# Mutating a nanobody against trigger factor

The target is the FKBP-type PPIase domain of *Ehrlichia chaffeensis* trigger factor: SDKLVIDYQNKIKGKILRGGSAKDFVLVLGKGVALREFEDQLIGMKVGESKTFPLTFPNDYGMVHLAGKTTDMSVTVKSVYVMKGM

The starting binder is a 118-residue nanobody: QVQLVETGGGLVQPGGSLKLSCAASGSSFRNLLMGWYRQAPGKQRELVATMSGFGYRKSEDSVKGRFTISRDNAKNTVYLQMNSLKPEDTAVYYCNAIDLRRDLKEYWGQGTQVTVSS

Modelled complex:
């Protein structure tokens, strides 16, 4: 599994959502850390690359400010590590 | 060097509710994948639910709709709300943390007993 360190930010109509952003967030792909749709968008991204895409959160999502919403998710990949057998 | 302390267990009648708490210390809570496991007498420890600092939640099919994991990052605490409790939910419930920054190092709490008895 790959480990990524990312910055991310969720916006609706240009406004940053409370609790919907982080810097230096650690994401281990395939370990139940993030929505599959979010993880799929990160496949193939390189260090320093940024991407913005719509992301729809389930109605029962664990952050109430995001639950049931479709946001403009922006992500920047800060680091990529391979965690095989380590 | 993550320490986890569970509270909230007890004796409850079938159909009742309990809320478990787990306070975490010693590391950045945001980068901990928090979870609840349970172990019934004579059975292997099993996953109940997890929740990441990203807000993504997963729970086992046997507890879906009845148990809800949540976390309060300001208090470094994860919760398990258990509703519609059944006798088969009787177990010791353990808090678990996986430190995503430290190659998935795992930490466990001491456990809290939940007993569902008619």
């Amino acid at each position: 599994s790959d480990k990524l360190v990312i910055d991310y930010q969720n916006k609706i109509k240009g406004k940053i959502l409370r609790g919907g952003s982080a810097k230096d967030f650690v994401l281990v792909l395939g370990k139940g850390v993030a929505l599959r749709e979010f993880e799929d968008q990160l496949i193939g991204m390189k260090v320093g690359e940024s991407k913005t895409f719509p992301l729809t959160f389930p109605n029962d999502y664990g952050m109430v400010h995001l639950a049931g919403k479709t946001t403009d998710m922006s992500v920047t990949v800060k680091s990529v590590y391979v965690m095989k057998g380590m | 060097q993550v320490q986890l302390v569970e509270t909230g267990g007890g004796l409850v009648q079938p159909g009742g509710s309990l809320k478990l708490s787990c306070a975490a210390s010693g590391s950045s809570f945001r980068n901990l994948l928090m979870g609840w496991y349970r172990q019934a007498p004579g059975k292997q420890r099993e996953l109940v639910a997890t929740m990441s600092g990203f807000g993504y939640r997963k729970s086992e099919d046997s507890v879906k709709g009845r148990f809800t994991i949540s976390r309060d990052n300001a208090k470094n605490t994860v919760y398990l709300q258990m509703n519609s409790l059944k006798p088969e939910d009787t177990a010791v419930y353990y808090c678990n943390a996986i430190d995503l920054r430290r190659d998935l190092k795992e930490y466990w709490g001491q456990g809290t007993q939940v007993t569902v008895s008619s």

The site spans the target's strand residues Tyr8, Phe25 and Val26, helix residue Phe38, and loops around Val33 and Tyr61. Numbering runs sequentially along each chain, with no antibody scheme. All structures and binding effects here are computed, not measured. Each variant is compared with the baseline, the best design so far.

## 1. What does F54Y do?

In the binder's CDR2, Phe54 packs against the target's Tyr8, Phe25, Ala34, Phe38 and Met73, and its backbone hydrogen-bonds to Tyr61. With tyrosine, predicted binding is greatly reduced, and no reliable pose emerges. This hydrophobic pocket probably has little room for a hydroxyl.

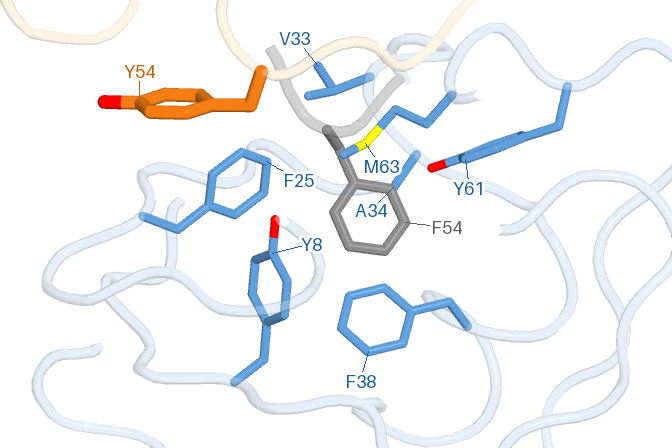
F54Y near target Tyr8, Phe25 and Phe38, with the old side chain gray, the new one orange and target residues blue. These views use one predicted model apiece and draw its polar contacts as dashes; some don't hold up in repeat predictions, and the text doesn't count them.

## 2. What follows from Y56A?

Tyr56, also in CDR2, lies against target residues Gly32 through Leu35 and Tyr61. The variant is predicted to bind more weakly and cannot be placed confidently. A methyl group presumably cannot cover the surface that the ring does.

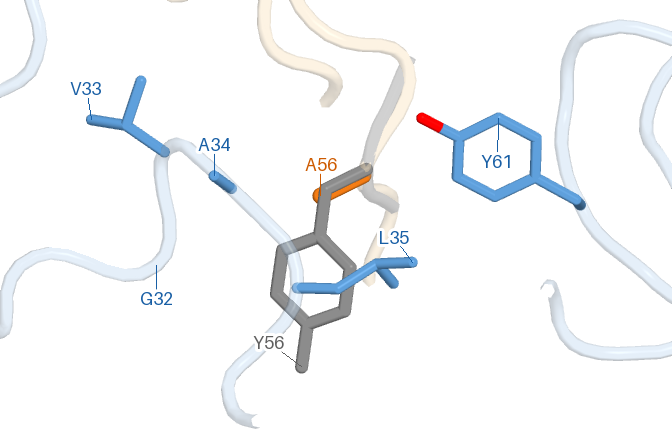
Y56A beside target Val33, Leu35 and Tyr61.

## 3. How does R30I fare?

Arg30 in CDR1 hydrogen-bonds to the target's Lys23 backbone and packs on Phe25. Predicted binding is improved, and R30I joins the baseline.

Ile30 gives up that bond but still meets Phe25, whose ring may prefer a nonpolar neighbor. Binder Asn31 gains a bond to the target's Asp24 backbone, while binder Tyr56 and Leu104 lose packing on Tyr61 and Met83, respectively.

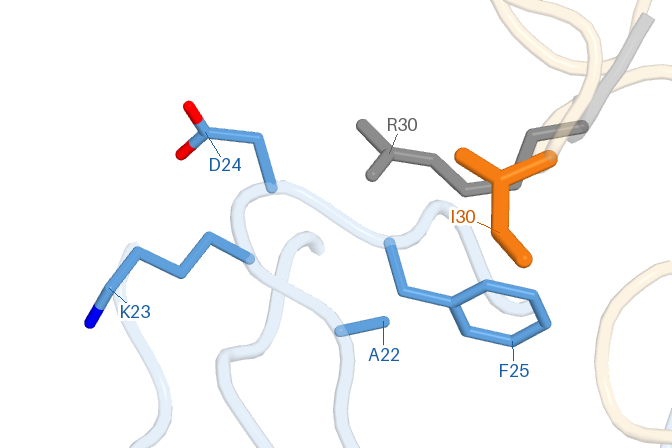
R30I near target Lys23, Asp24 and Phe25.

## 4. What happens with G55E?

Gly55 in CDR2 forms a backbone-to-backbone hydrogen bond with target Gly62. Glutamate is predicted to diminish binding sharply, leaving no trustworthy pose. This close approach may depend on glycine's small size or flexibility.

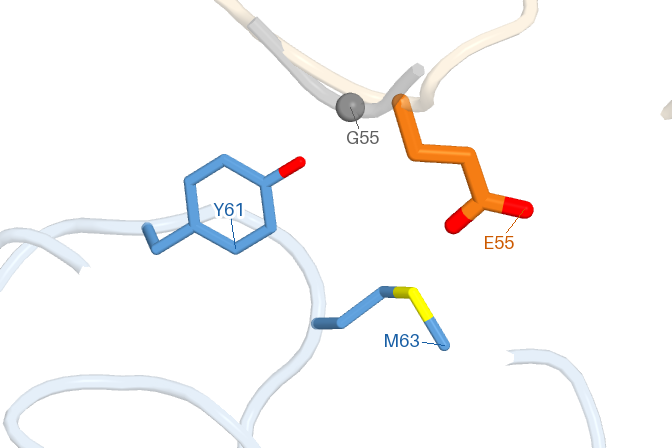
G55E beside target Tyr61 and Met63.

## 5. What is the effect of S52W?

Ser52 in CDR2 touches target Val33 and hydrogen-bonds to its backbone. The variant is predicted to bind far more weakly, and its placement is uncertain. Tryptophan removes the hydroxyl and is likely too bulky here.

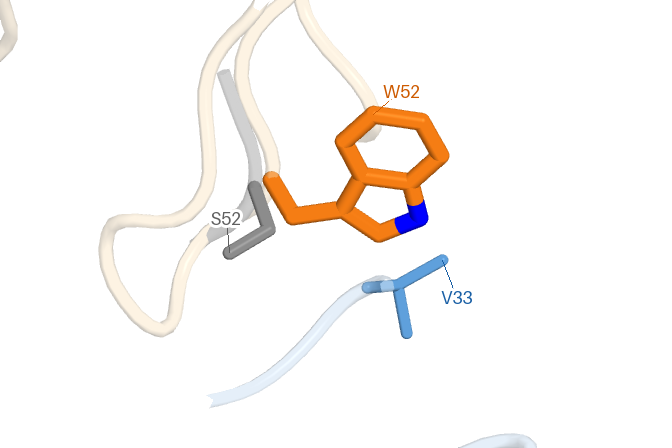
S52W next to target Val33.

## 6. How does G55K compare?

Lysine now replaces Gly55, the backbone partner of target Gly62. Predicted binding is reduced.

Lys55 keeps the bond and reaches target Met63, while binder Tyr56 and Leu104 regain their lost packing. These contacts do not explain the decline, but a side chain may strain the loop.

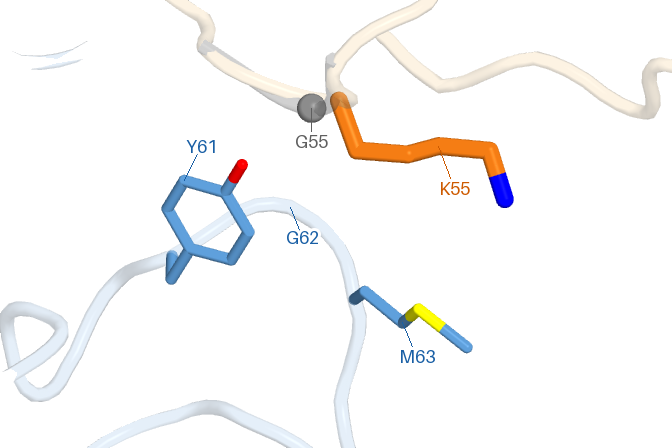
G55K with target Tyr61, Gly62 and Met63.

## 7. What does R101E change?

Arg101 in CDR3 rests on target Val26. The mutation is predicted to boost binding, so the baseline becomes R30I/R101E.

Glu101 leaves Val26, and its backbone hydrogen-bonds to target Lys3. A negative charge plausibly suits that lysine's surroundings better, although no salt bridge appears.

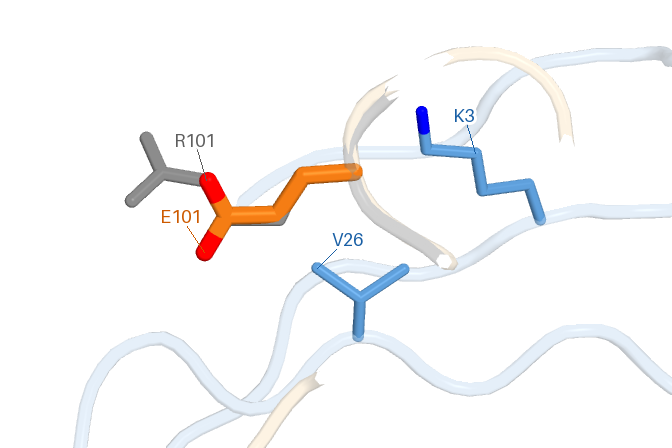
R101E near target Lys3 and Val26.

## 8. Where does F54W lead?

Binder Phe54 occupies the pocket around target Tyr8, Phe25 and Phe38, and here also packs on Tyr61. With tryptophan, predicted binding is strongly reduced.

Trp54 additionally reaches target Leu35, Leu55 and Phe57. However, binder Asn31 loses its Asp24 bond and Phe25 contact, and binder Tyr56 its backbone bond to Tyr61. The larger ring seems to displace neighboring interactions.

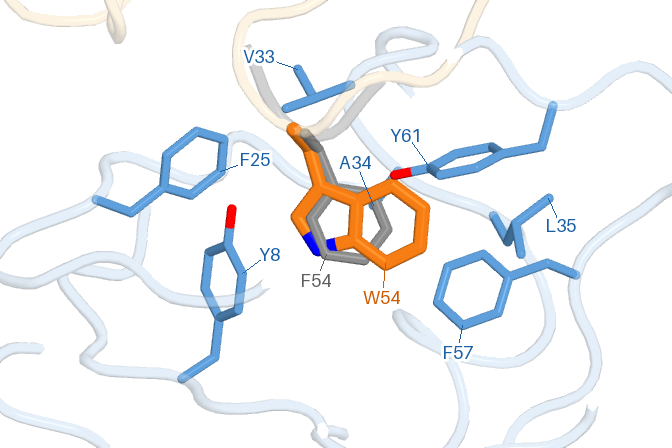
F54W among target Tyr8, Phe25, Leu35, Phe57 and Tyr61.

## 9. What comes of L104Y?

Leu104 in CDR3 only grazes target Val28, Lys31 and Met83. This variant is predicted to bind more weakly.

Tyr104 packs on Val28, and binder Ile30 and Phe54 pick up target Ala22 and Leu35. Yet binder Gly55 loses its Gly62 bond, Tyr56 its Val33 contact and Leu100 its Val28 contact, suggesting that the ring shifts the whole fit.

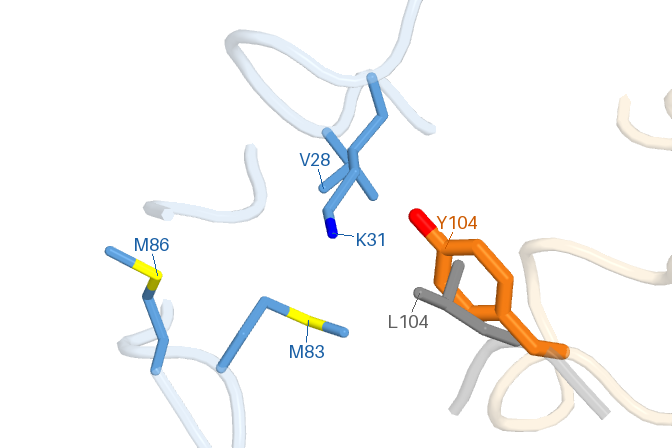
L104Y near target Val28, Lys31 and Met83.

## 10. And L104V?

Valine shortens the same binder leucine, which brushes target Val28, Lys31 and Met83. Predicted binding is reduced. Val104 holds no lasting target contact, so leucine may offer useful reach without tyrosine's bulk.

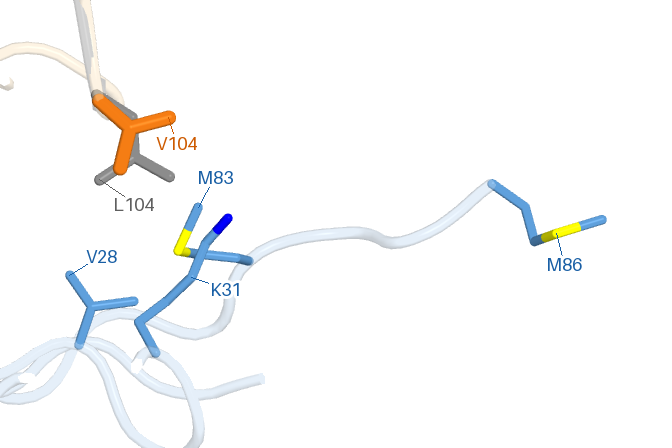
L104V near target Val28, Lys31 and Met83.

## 11. What does L33I do?

Binder Leu33 in CDR1 lightly touches target Lys31 and Gly32. Predicted binding is essentially unchanged, and the baseline keeps leucine.

Ile33 skims target Val33, and binder Phe54 gains Leu35. Binder Tyr56 loses its Val33 contact and Tyr61 bond, and Glu101 its Lys3 bond, without evident cost. This marginal position seems to accept either isomer.

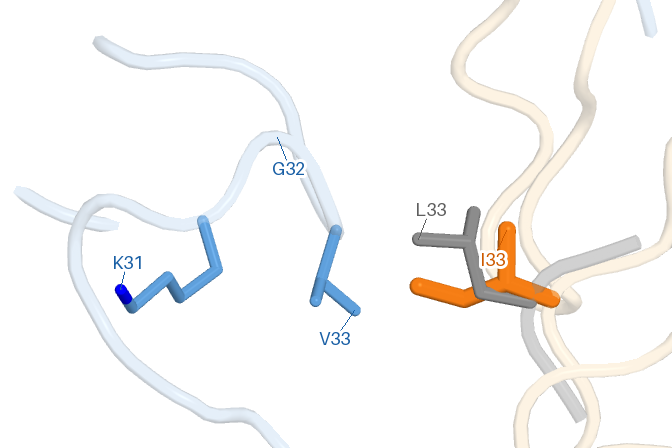
L33I beside target Lys31, Gly32 and Val33.

## 12. How does F54M fare?

Methionine replaces binder Phe54, which contacts target Tyr8, Phe25, Ala34, Phe38, Tyr61 and Met73. The variant is predicted to bind more tightly, making R30I/F54M/R101E the baseline.

Met54 no longer packs on Tyr61 or Met73 but keeps the other contacts and the backbone bond, and binder Tyr56 now packs on Tyr61. A flexible, nonpolar chain probably fits this pocket more easily than a rigid ring.

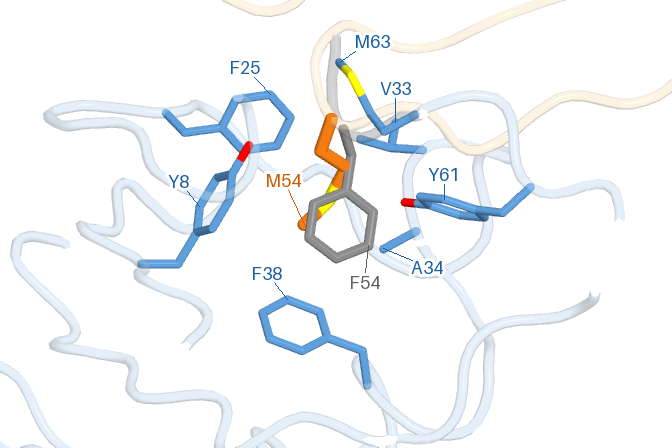
F54M among target Tyr8, Phe25, Ala34, Phe38 and Tyr61.

## 13. What happens with N31I?

Asn31 in CDR1 hydrogen-bonds to the backbone of target Asp24 and Val26 and packs on Val26. Isoleucine is predicted to diminish binding greatly. Only the packing survives, likely leaving the strand's polar backbone groups without partners.

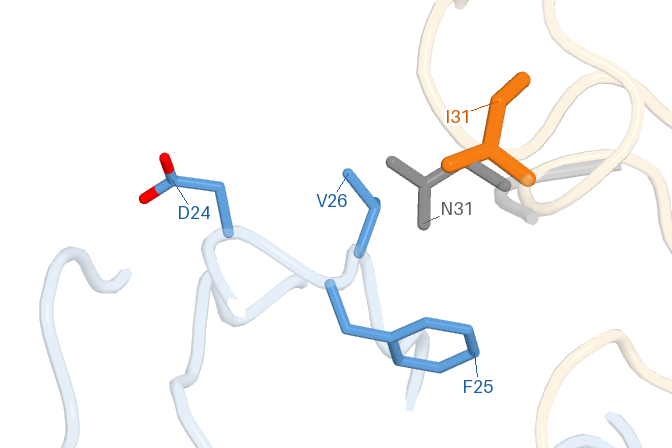
N31I along target Asp24, Phe25 and Val26.

## 14. What is the effect of L100I?

Leu100 in CDR3 packs on target Val26, Val28 and Val33, and its backbone bonds to Lys3. Predicted binding is much reduced.

Ile100 keeps the valines and adds target Leu27, while binder Glu101 meets Val26. The position's Lys3 bond disappears, as do binder Asn31's Asp24 bond and Leu104's Met83 contact. Branching nearer the backbone may reposition the loop.

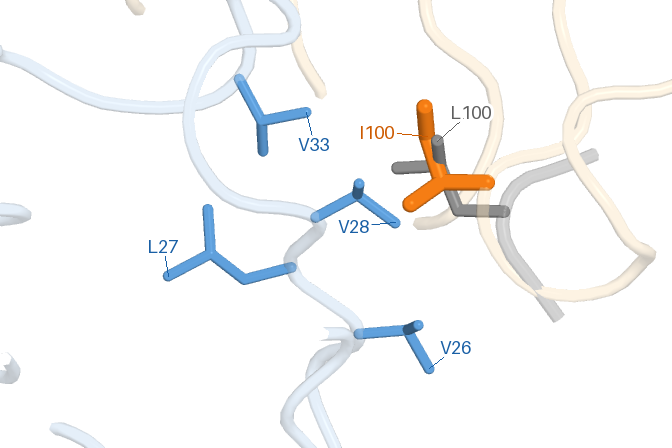
L100I against target Val26, Leu27, Val28 and Val33.

## 15. How does N31S compare?

Serine replaces binder Asn31, which bonds to the target backbone at Asp24 and Val26. The variant is predicted to bind more weakly. Ser31 makes no persistent target contact: though polar, it is probably too short to stand in for the amide.

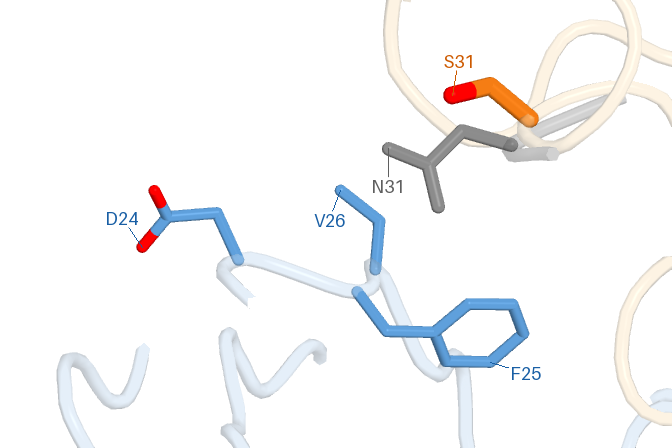
N31S along target Asp24, Phe25 and Val26.

## 16. What follows from G55F?

Phenylalanine replaces binder Gly55, whose backbone pairs with target Gly62. Predicted binding is sharply reduced, with no dependable pose. Acidic, basic and aromatic replacements all trail glycine, suggesting a constraint of space or backbone shape.

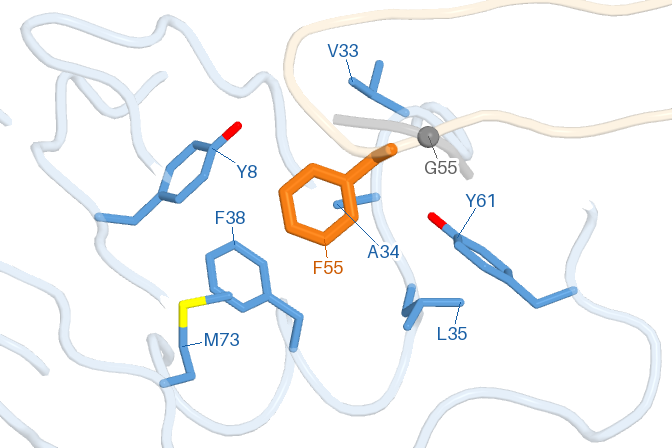
G55F near target Tyr8, Val33, Phe38 and Tyr61.

## What this target wants

The best design, R30I/F54M/R101E, has a confidently modelled interface and is predicted to bind far more tightly than the starting nanobody.

Its sequence is: QVQLVETGGGLVQPGGSLKLSCAASGSSFINLLMGWYRQAPGKQRELVATMSGMGYRKSEDSVKGRFTISRDNAKNTVYLQMNSLKPEDTAVYYCNAIDLERDLKEYWGQGTQVTVSS

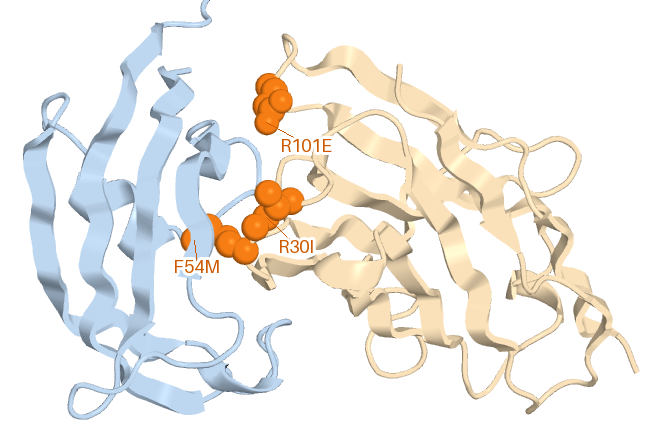
The final complex, with the target pale blue, the binder pale orange and the mutated side chains as orange spheres.

In CDR2, the predictions favor flexible, nonpolar Met54 in the pocket formed by target Tyr8, Phe25, Ala34 and Phe38. Around it they favor small, polar Ser52, glycine at 55 and the broad ring of Tyr56. Binder Met51 and Arg57 also contact the target's Gly62 loop, but remain untested.

In CDR1, they favor hydrophobic Ile30 against target Phe25 and the amide of Asn31 against the strand backbone. In CDR3, they favor Leu100 on the target's valines, acidic Glu101 near Lys3, and Leu104 at the edge.

The predictions argue against larger rings at binder position 54, bulk at 52, side chains at 55, trimming Tyr56, replacing Asn31's amide, and even a switch to isoleucine at 100. Extra contacts alone are a poor guide, since they can come at the expense of hydrogen bonds elsewhere in the interface.